The site on this 3'-5' exonuclease from Bacteroidia poses a problem of mixed chemistry. Exposed hydrophobic side chains lie among glutamates, an arginine and open stretches of loop backbone, so a binder must cover greasy surface without stranding the polar groups beside it. All statements about binding here come from predictions, with structures and outcomes alike computed rather than measured.

The target sequence: MDSTISKEAIGELPLCQFQGTITVVEDPERVDEIVEELLSEKVIGFDTETKPSFKKGALNEISLLQLSTSDKAYLFRLNKTGFNGSLVKLLENSAIIKVGVGIRDDLRGLRRLANFKPSRFVEIQDMVKSFGIDVFSLKALAGLVLSVRVSKRQRLSNWESDNLTPAQVDYAATDAWIAFRIFEELMLLEPAYKVKSLHFKN

The starting binder, an antibody Fv: VH: QVQLVQSGAEVKKPGASVKVSCKGSGYSFWYVRMHWVRQAPGQRLEWIGEIRPHLRRTRYNQKFKGRVTLTVDISASTAYMELSSLRSEDTAVYYCARFDAAPVILAIWGQGTLVTVSS VL: DVVMTQSPLSLPVTPGEPASISCRSSQSLANEFSRAYLNWYLQKPGQSPQLLIYGISNRASGVPDRFSGSGSGTDFTLKISRVEAEDVGVYYCMQATQLPYTFGQGTKVEIK

Predicted structure:
């Protein structure tokens, strides 16, 4: 297995965008019903977005939580819905794997919104080391593992905007879903791989 | 744009081998996920196997294990399927198809290669 | 191996009318991660198969919205809301959840 992929090689790959159903959740009253649907999943893609701060020492709170299945993506606008108890219970549920790329900072950010103990979170960046992979960005991992290119154009956009643009919605859904796809593909490559999750103190 | 062009029809005797080629254009073959599928006359499609060159992985339908070999020549942008110990029931149209890893689909197909096995 | 069973095997249709094709798997297509990979292909006369639907319900690029897929577990359906003359050919479902990947027998759609 190749351990790396060049930027030039990534540029030649077909652009990949999530094509399933995307639901932007802005109504607090809809959160519990959607979480109930997600409770039947065994693996969920996970990502967050935060409005960038360009002031030294100033940190915005996480405003978007993306949870993705194979064919559905839910974009919870936390600045509108809050980070409620049902979302917390979902992220604490040890029967459900939550998988993402570079997720330790995401989890620290969520723990500033509510004190909770994350459970069964899988960091793709740690997992890929067991496969002899030496790239760690979502873009490079998508190229190496899935043979696709993903966009980074919306990464520094305003995630607290009153309305998210179609481009922001597609980007956020795609990033969470790609993490899930990378995980699934690695498990198909090595079916005997034993899944390892992050451990959190306290 | 992206195209898969296969080698021409072949006639073989039982016990022989056949090697079908599948030439791609418009992208790097090193990162391709190439599948092979066959269709006997009037029958359903049947998956043969998959090759992923950069991952150094091949997977075969166990029905063909020991008789099929999948390879790729990166410099020629060409995939090959070799089937040995041919039988009359191996008479079929053989297709290469590119698997789109996101989503999991066979999106682009070659034109097919008829292989006839008769004495 | 997962056996895929299509019904009907022959479907004569009148242009403008709806058509429905059933695909049943011998076991659930949801994998250990609650993923189900059920695809639909159309093979027009003398042509290679072409992708119509992937992941149960997602239309491939360029596929008209008269095609739709649905289902779960072991039961899946392809619907054509208004059949057109260009829709003739053999329709196959394919599961890509478990190795080996397997196809249904095909449903021949033809104009009567």
């Amino acid at each position: 297995m190749d351990s790396t992929i060049s930027k030039e090689a990534i540029g030649e790959l077909p652009l990949c965008q999530f094509q399933g159903t995307i639901t932007v959740v802005e109504d607090p009253e809809r959160v519990d019903e959607i979480v109930e649907e997600l409770l039947s999943e065994k693996v969920i893609g996970f990502d967050t977005e935060t409005k960038p701060s360009f002031k030294k020492g100033a940190l915005n709170e996480i405003s978007l939580l993306q949870l993705s299945t194979s064919d559905k993506a839910y974009l919870f606008r936390l600045n509108k819905t809050g980070f409620n108890g049902s979302l917390v219970k979902l992220l604490e549920n040890s029967a459900i794997i939550k998988v993402g790329v570079g997720i330790r900072d995401d989890l620290r950010g969520l723990r500033r919104l509510a004190n909770f103990k994350p459970s069964r979170f899988v960091e793709i960046q740690d997992m890929v080391k067991s496969f002899g992979i030496d790239v760690f960005s979502l873009k490079a991992l998508a190229g190496l593992v899935l043979s696709v290119r993903v966009s980074k154009r919306q990464r520094l956009s305003n995630w607290e905007s009153d309305n998210l643009t179609p481009a922001q919605v597609d980007y956020a859904a795609t990033d969470a879903w790609i993490a899930f796809r990378i995980f699934e593909e690695l498990m198909l490559l090595e079916p005997a791989y034993k899944v390892k999750s992050l451990h959190f103190k306290n | 744009q992206v195209q898969l062009v296969q080698s021409g029809a072949e006639v073989k005797k039982p016990g022989a081998s056949v090697k079908v080629s599948c030439k791609g254009s418009g992208y790097s073959f090193w990162y391709v996920r190439m599948h092979w599928v066959r269709q006997a006359p009037g029958q359903r499609l049947e998956w043969i196997g998959e090759i992923r060159p950069h991952l150094r992985r091949t997977r075969y339908n166990q029905k063909f294990k020991g008789r099929v070999t999948l390879t790729v020549d990166i410099s020629a942008s060409t995939a090959y399927m070799e089937l040995s110990s041919l039988r009359s029931e191996d008479t079929a149209v053989y297709y290469c198809a590119r698997f789109d890893a996101a989503p999991v689909i066979l999106a682009i197909w070659g034109q097919g290669t008829l292989v006839t096995v008769s004495s | 191996d997962v056996v895929m069973t299509q019904s009907p095997l022959s479907l004569p249709v009148t242009p403008g009318e709806p058509a429905s094709i059933s695909c049943r798997s011998s076991q659930s297509l949801a994998n250990e991660f609650s993923r189900a990979y059920l695809n639909w292909y159309l093979q027009k006369p003398g042509q290679s198969p072409q992708l119509l639907i992937y992941g149960i319900s997602n239309r491939a690029s360029g596929v008209p919205d008269r095609f739709s897929g649905s289902g779960s577990g072991t039961d899946f359906t392809l619907k054509i809301s208004r059949v057109e003359a260009e829709d003739v050919g053999v329709y196959y479902c394919m599961q890509a959840t478990q190795l080996p990947y397997t196809f249904g027998q095909g449903t021949k759609v033809e104009i009567k």

Binder residues carry HC or LC, for heavy or light chain, and unprefixed residues belong to the target. Numbering is sequential along each chain. Each round modifies the parent sequence, meaning the best design so far.

## Round 1: CDR-H2 and CDR-L1

The first variant is HC R57K + LC N31H + LC R35N. HC R57 touches L189 and forms a salt bridge with E190, while LC N31 has no steady contact. LC R35 lies against F180 and pairs with E184, close to the like charge of R181.

These substitutions render the binder far less sticky in the prediction. No reliable pose emerges, so the loss of the E184 salt bridge is only a possible cause.

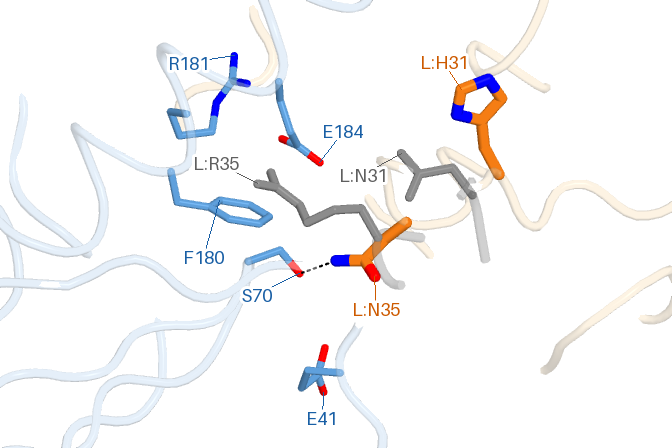
LC R35N + LC N31H near F180, R181 and E184, with old side chains gray, new ones orange and target residues blue. The close-ups each come from a single predicted structure, whose polar contacts are dashed; the discussion ignores those that don't recur across predictions.

## Round 2: Two CDR-L1 positions

LC N31R + LC R35L again replaces the noncontacting asparagine and the arginine paired with E184.

The predicted effect is strongly unfavorable, and the binder cannot be placed with confidence. Both rounds suggest that LC R35 matters, but both also alter LC N31.

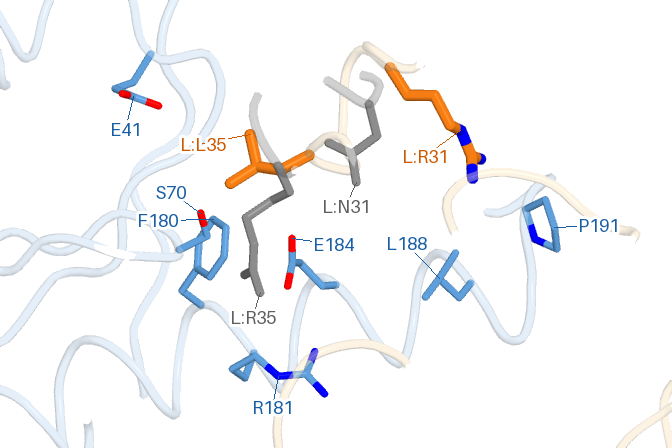
LC R35L + LC N31R near F180, R181, E184 and L188.

## Round 3: HC position 32

HC V32F enlarges a CDR-H1 valine that makes no steady contact.

In modelled binding, a large advantage goes to the parent sequence. The ring may not fit the existing arrangement, though there is no trustworthy pose to confirm this.

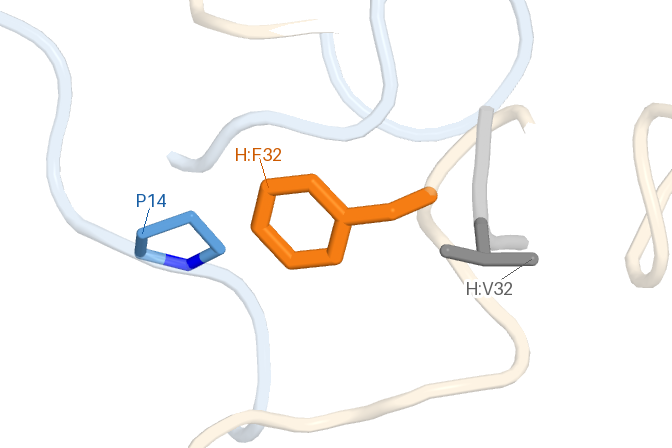
HC V32F beside P14.

## Round 4: CDR-H1 and CDR-L1

HC V32F + LC S34I repeats that substitution and also replaces a serine hydrogen-bonded to the K42 backbone.

This binder is predicted to outperform the parent sequence and takes its place. The pose shifts: HC F32 rests on L13, P14 and S147, and LC I34 covers the helical residues M187 and L188. Hydrogen bonds form from HC S28 to E12 and from HC R59 to the L189 backbone. Only LC S34I separates this variant from the last, so its hydrophobic contact probably favors a pose that accommodates the ring.

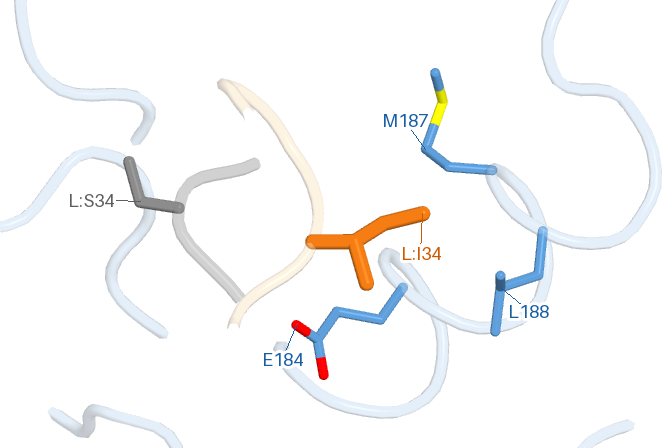
LC S34I near E184, M187 and L188, with the old binder laid onto the new pose.

## Round 5: HC position 30

HC W30K replaces a CDR-H1 tryptophan that lies against D2 and hydrogen-bonds to it.

The variant shows far poorer predicted binding and has no dependable pose to explain why. A nearby aspartate is apparently not enough to make lysine suitable.

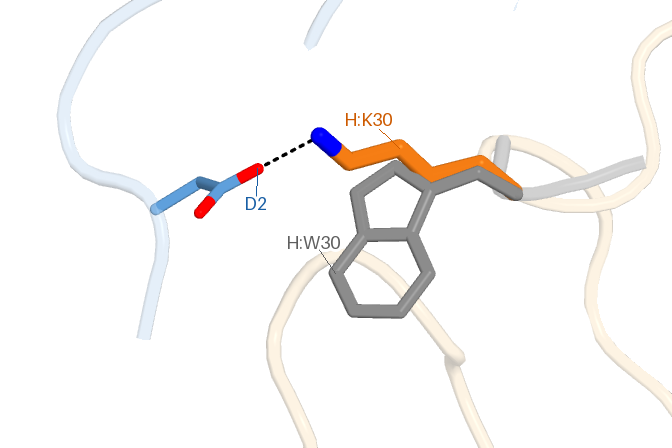
HC W30K beside D2.

## Round 6: CDR-H2 and CDR-H3

Next comes HC H54R + HC A102V. The histidine touches D2 and L144, hydrogen-bonding to the backbone of each, and the alanine contacts L146, V148 and W177.

The pair leaves predicted affinity about as it is, and neither is kept. HC V102 meets the same neighbors. HC R54 gains a salt bridge to D2, but HC R56 loses its own and HC R52 loses its bridge to E185, so the changes may cancel.

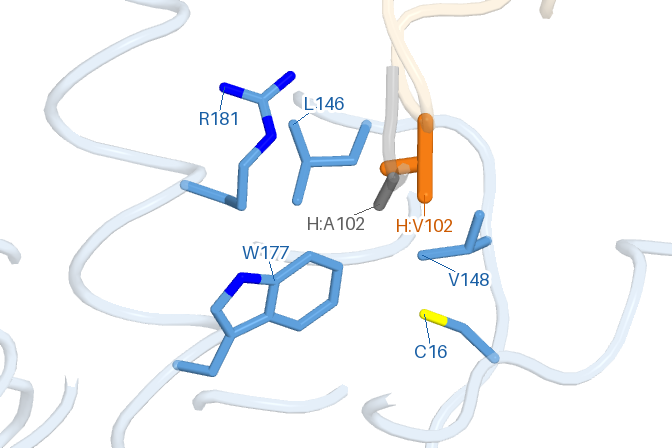
HC A102V among L146, V148 and W177.

## Round 7: Three smaller side chains

HC W30N + HC R52I + LC I34V alters the tryptophan on D2, a CDR-H2 arginine that pairs with E185 and touches L189, and the isoleucine over M187 and L188.

The combination makes the modelled binder stickier and becomes the parent sequence. HC N30 keeps a hydrogen bond to D2, HC I52 only grazes L189, and LC V34 stays on L188. Elsewhere HC Y31 reaches L144, and HC L55 trades M1 and L189 for I133. Smaller side chains may let the loops settle, but several contacts vanish, and no single substitution can take the credit.

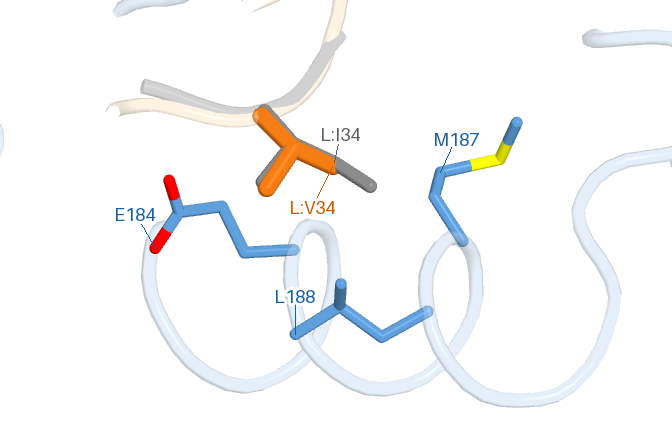
LC I34V near E184, M187 and L188.

## Round 8: HC position 104

HC V104R replaces a CDR-H3 valine that scarcely reaches R181.

The computed effect is strongly favorable, and the substitution is carried forward. HC R104 forms a salt bridge with E185 and lies along L188, while HC R33 gains a hydrogen bond to the V145 backbone. Arginine plausibly suits this helix because its aliphatic stem can cover leucine while its tip meets glutamate, outweighing repulsion from R181.

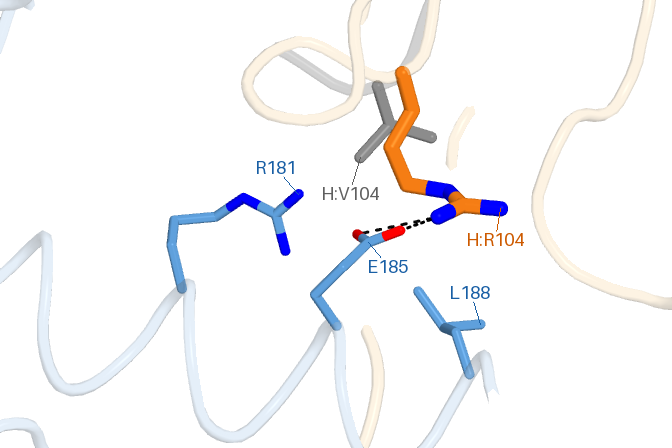
HC V104R among R181, E185 and L188.

## Round 9: Lysine and threonine

HC R57K + LC V34T changes the arginine paired with E190 and the valine resting on E184 and L188.

The predicted advantage lies with the parent sequence. HC K57 keeps the salt bridge and touches L189, whereas LC T34 hydrogen-bonds to E184 but leaves L188. This variant alone cannot separate their effects.

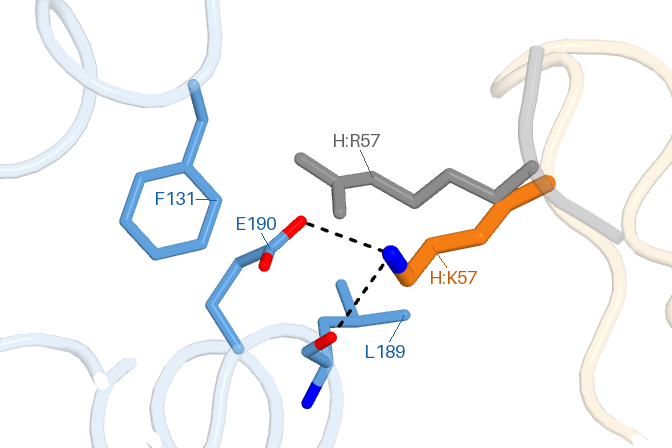
HC R57K near F131, L189 and E190.

## Round 10: LC position 34

LC V34T alone swaps a methyl for a hydroxyl on the valine over E184 and L188.

The binder is expected to underperform the parent sequence. Threonine again trades L188 for a hydrogen bond to E184, and it lowers the ranking without HC R57K. Since the two side chains have similar shapes, hydrophobic contact is probably worth more here than the added bond.

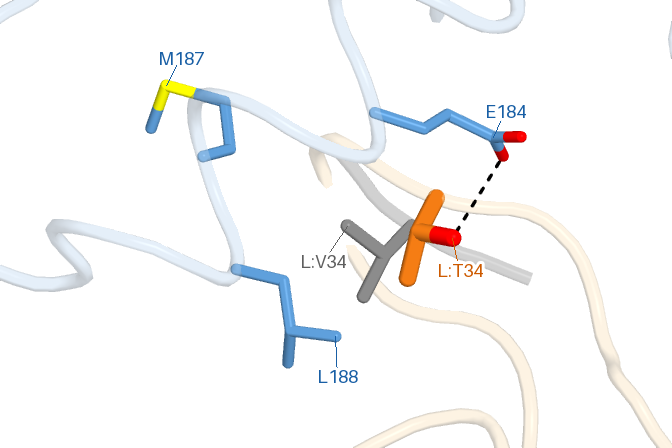
LC V34T near E184, M187 and L188.

## Round 11: Leucine in CDR-H3

HC R104L removes the charge from the residue that pairs with E185 and covers L188.

The variant shows much poorer computed binding. Leucine touches L188 and R181 but cannot form the salt bridge, which suggests that charge pairing supplies much of the arginine's value.

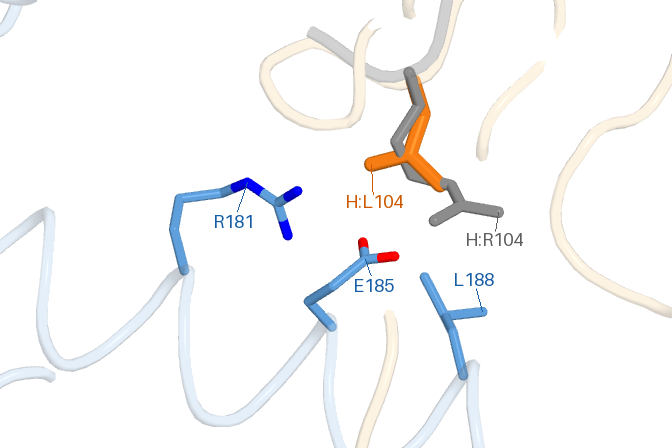
HC R104L among R181, E185 and L188.

## Round 12: LC position 37

LC Y37H replaces a CDR-L1 tyrosine that leans on E184 and hydrogen-bonds to it.

This leaves expected affinity essentially unchanged, and the tyrosine stays. Histidine preserves the hydrogen bond without the packing, so the larger ring seems dispensable.

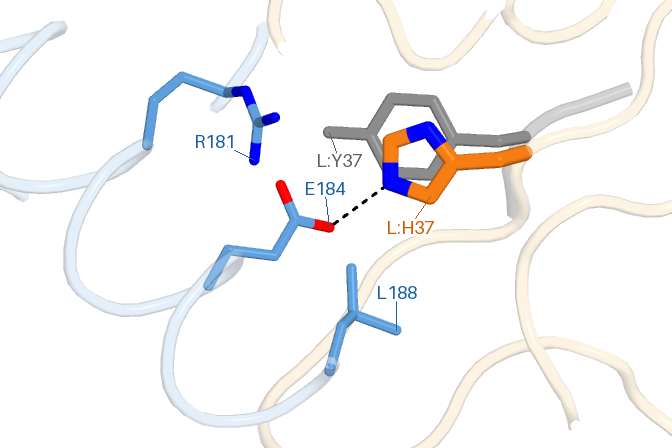
LC Y37H near R181, E184 and L188.

## Round 13: CDR-H1 and CDR-H2

Consider HC Y31F + HC R33L + HC R59K. HC Y31 touches I5, A9 and L144. HC R33 pairs with E185 and bonds to the V145 backbone, and HC R59 bonds to the backbones of L188 and L189.

The set renders the modelled binder less sticky. HC F31 retains the tyrosine's contacts, but HC L33 has no steady partner and HC K59 keeps only the bond to L189. The lost polar contacts are the likeliest cause.

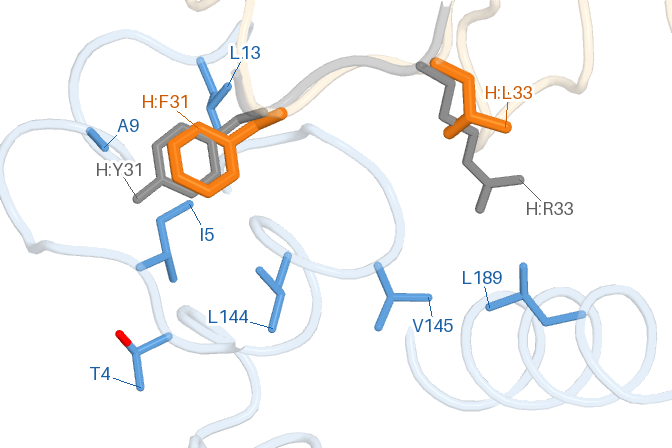
HC Y31F + HC R33L near I5, A9, L144 and V145.

## Round 14: A hydroxyl and a charge reversal

HC F32Y + HC R59E changes the ring on L13, P14 and S147 and the arginine bonded to L188 and L189.

There is no appreciable predicted effect, so the parent sequence stands. HC Y32 keeps L13 and S147, while HC E59 disengages. HC R57 picks up the L189 backbone, which may compensate.

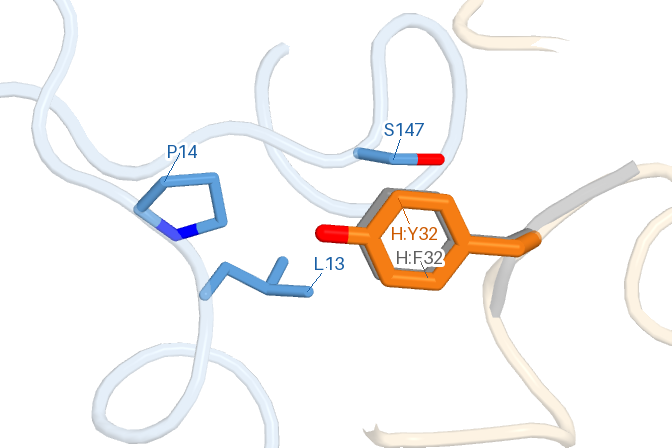
HC F32Y against L13, P14 and S147.

## Round 15: Two tyrosines

HC R33Y + HC A102Y replaces the arginine that engages E185 and V145, and an alanine whose backbone bonds to R181.

Predicted binding is roughly a tie, and neither is adopted. HC Y33 hydrogen-bonds to E185 and touches L189, and HC Y102 spreads over C16, V148 and W177. Unlike leucine, HC Y33 still gives E185 a polar partner, which together with the added packing may offset the lost salt bridge.

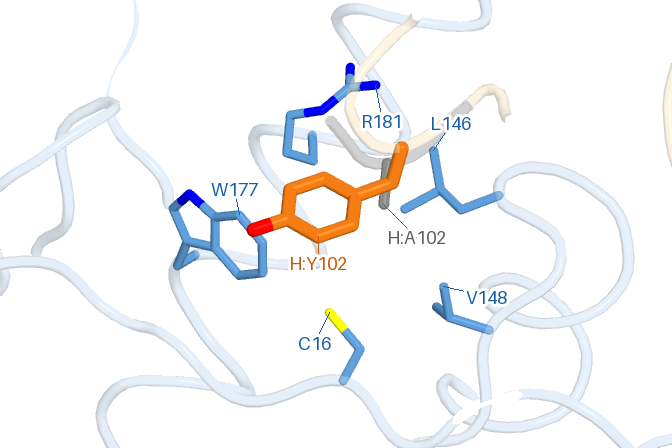
HC A102Y near C16, V148 and W177.

## Round 16: Exchanging rings and charges

The variant is HC Y31R + LC E32D + LC R35Y. HC Y31 sits on I5, A9 and L144, and LC E32 brushes K42 and V43. LC R35 now touches S70 and bonds to E184 through its own backbone.

The binder is predicted to underperform the parent sequence by a wide margin. Yet HC R31 pairs with D2, LC D32 pairs with K42, and LC Y35 contacts E41, T69, S70 and F180. These gains do not explain the result. Placing a charge on the hydrophobic patch, with A9 and L144 released, may be costly, as may losing LC R35.

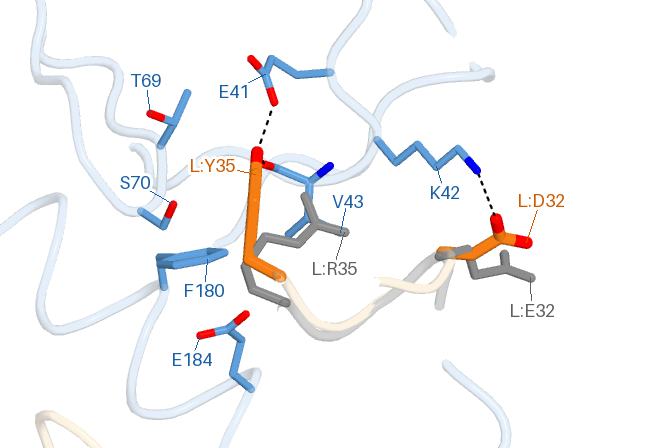
LC R35Y + LC E32D near E41, K42, S70 and F180.

## Round 17: Proline, valine and serine

HC R56P + HC A101V + HC A102S alters a CDR-H2 arginine bonded to the M1 backbone and two CDR-H3 alanines whose backbones bond to R181. HC A101 also touches L146.

The variant shows about the same predicted binding and is not kept. HC V101 adds contact with E185, while HC P56 and HC S102 only skim the target. New contacts from HC L55 and LC Y37 may help balance the losses.

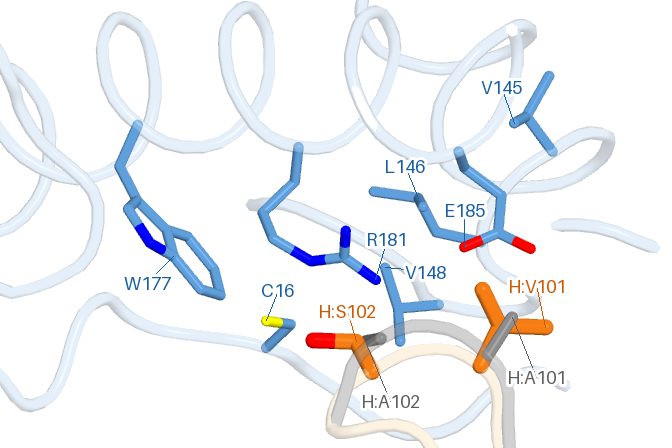
HC A101V + HC A102S near L146, W177, R181 and E185.

## What the target wants

The best design overall is the round 8 variant, with a confidently modelled interface and far better predicted binding than the start. It carries HC W30N + HC V32F + HC R52I + HC V104R + LC S34V.

Its sequence: VH: QVQLVQSGAEVKKPGASVKVSCKGSGYSFNYFRMHWVRQAPGQRLEWIGEIIPHLRRTRYNQKFKGRVTLTVDISASTAYMELSSLRSEDTAVYYCARFDAAPRILAIWGQGTLVTVSS VL: DVVMTQSPLSLPVTPGEPASISCRSSQSLANEFVRAYLNWYLQKPGQSPQLLIYGISNRASGVPDRFSGSGSGTDFTLKISRVEAEDVGVYYCMQATQLPYTFGQGTKVEIK

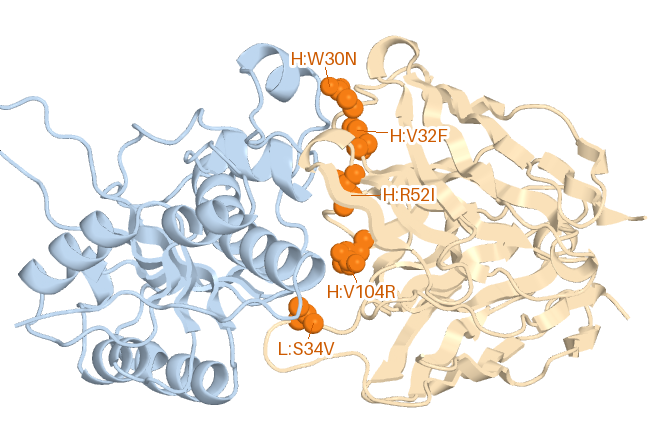
The final complex, with the target pale blue, the binder pale orange and the side chains that differ from the start as orange spheres.

The predictions favor a binder that serves both the acidic and the hydrophobic residues of the helix from F180 to L189. The clearest preferences are arginine at HC 104, pairing with E185, and a nonpolar side chain at LC 34, covering L188. Hydrogen-bonding side chains at HC 33 and LC 37 appear to suit E185 and E184. LC F33, never varied, covers F183 and M187, and HC R57 pairs with E190 just beyond the helix.

Toward the target's N-terminus, the predictions favor aromatic rings at HC 31 and HC 32, although the latter succeeds only in company with a change at LC 34. HC 56, HC 59 and HC 102 appear more tolerant in the combinations tried.

The predictions argue against leucine at HC 104, threonine at LC 34 and lysine at HC 30. Leucine at HC 33, arginine at HC 31 and replacement of LC R35 also look risky, though each is seen only alongside other substitutions. On this surface, an extra polar contact seems a poor trade when it uncovers a hydrophobic patch.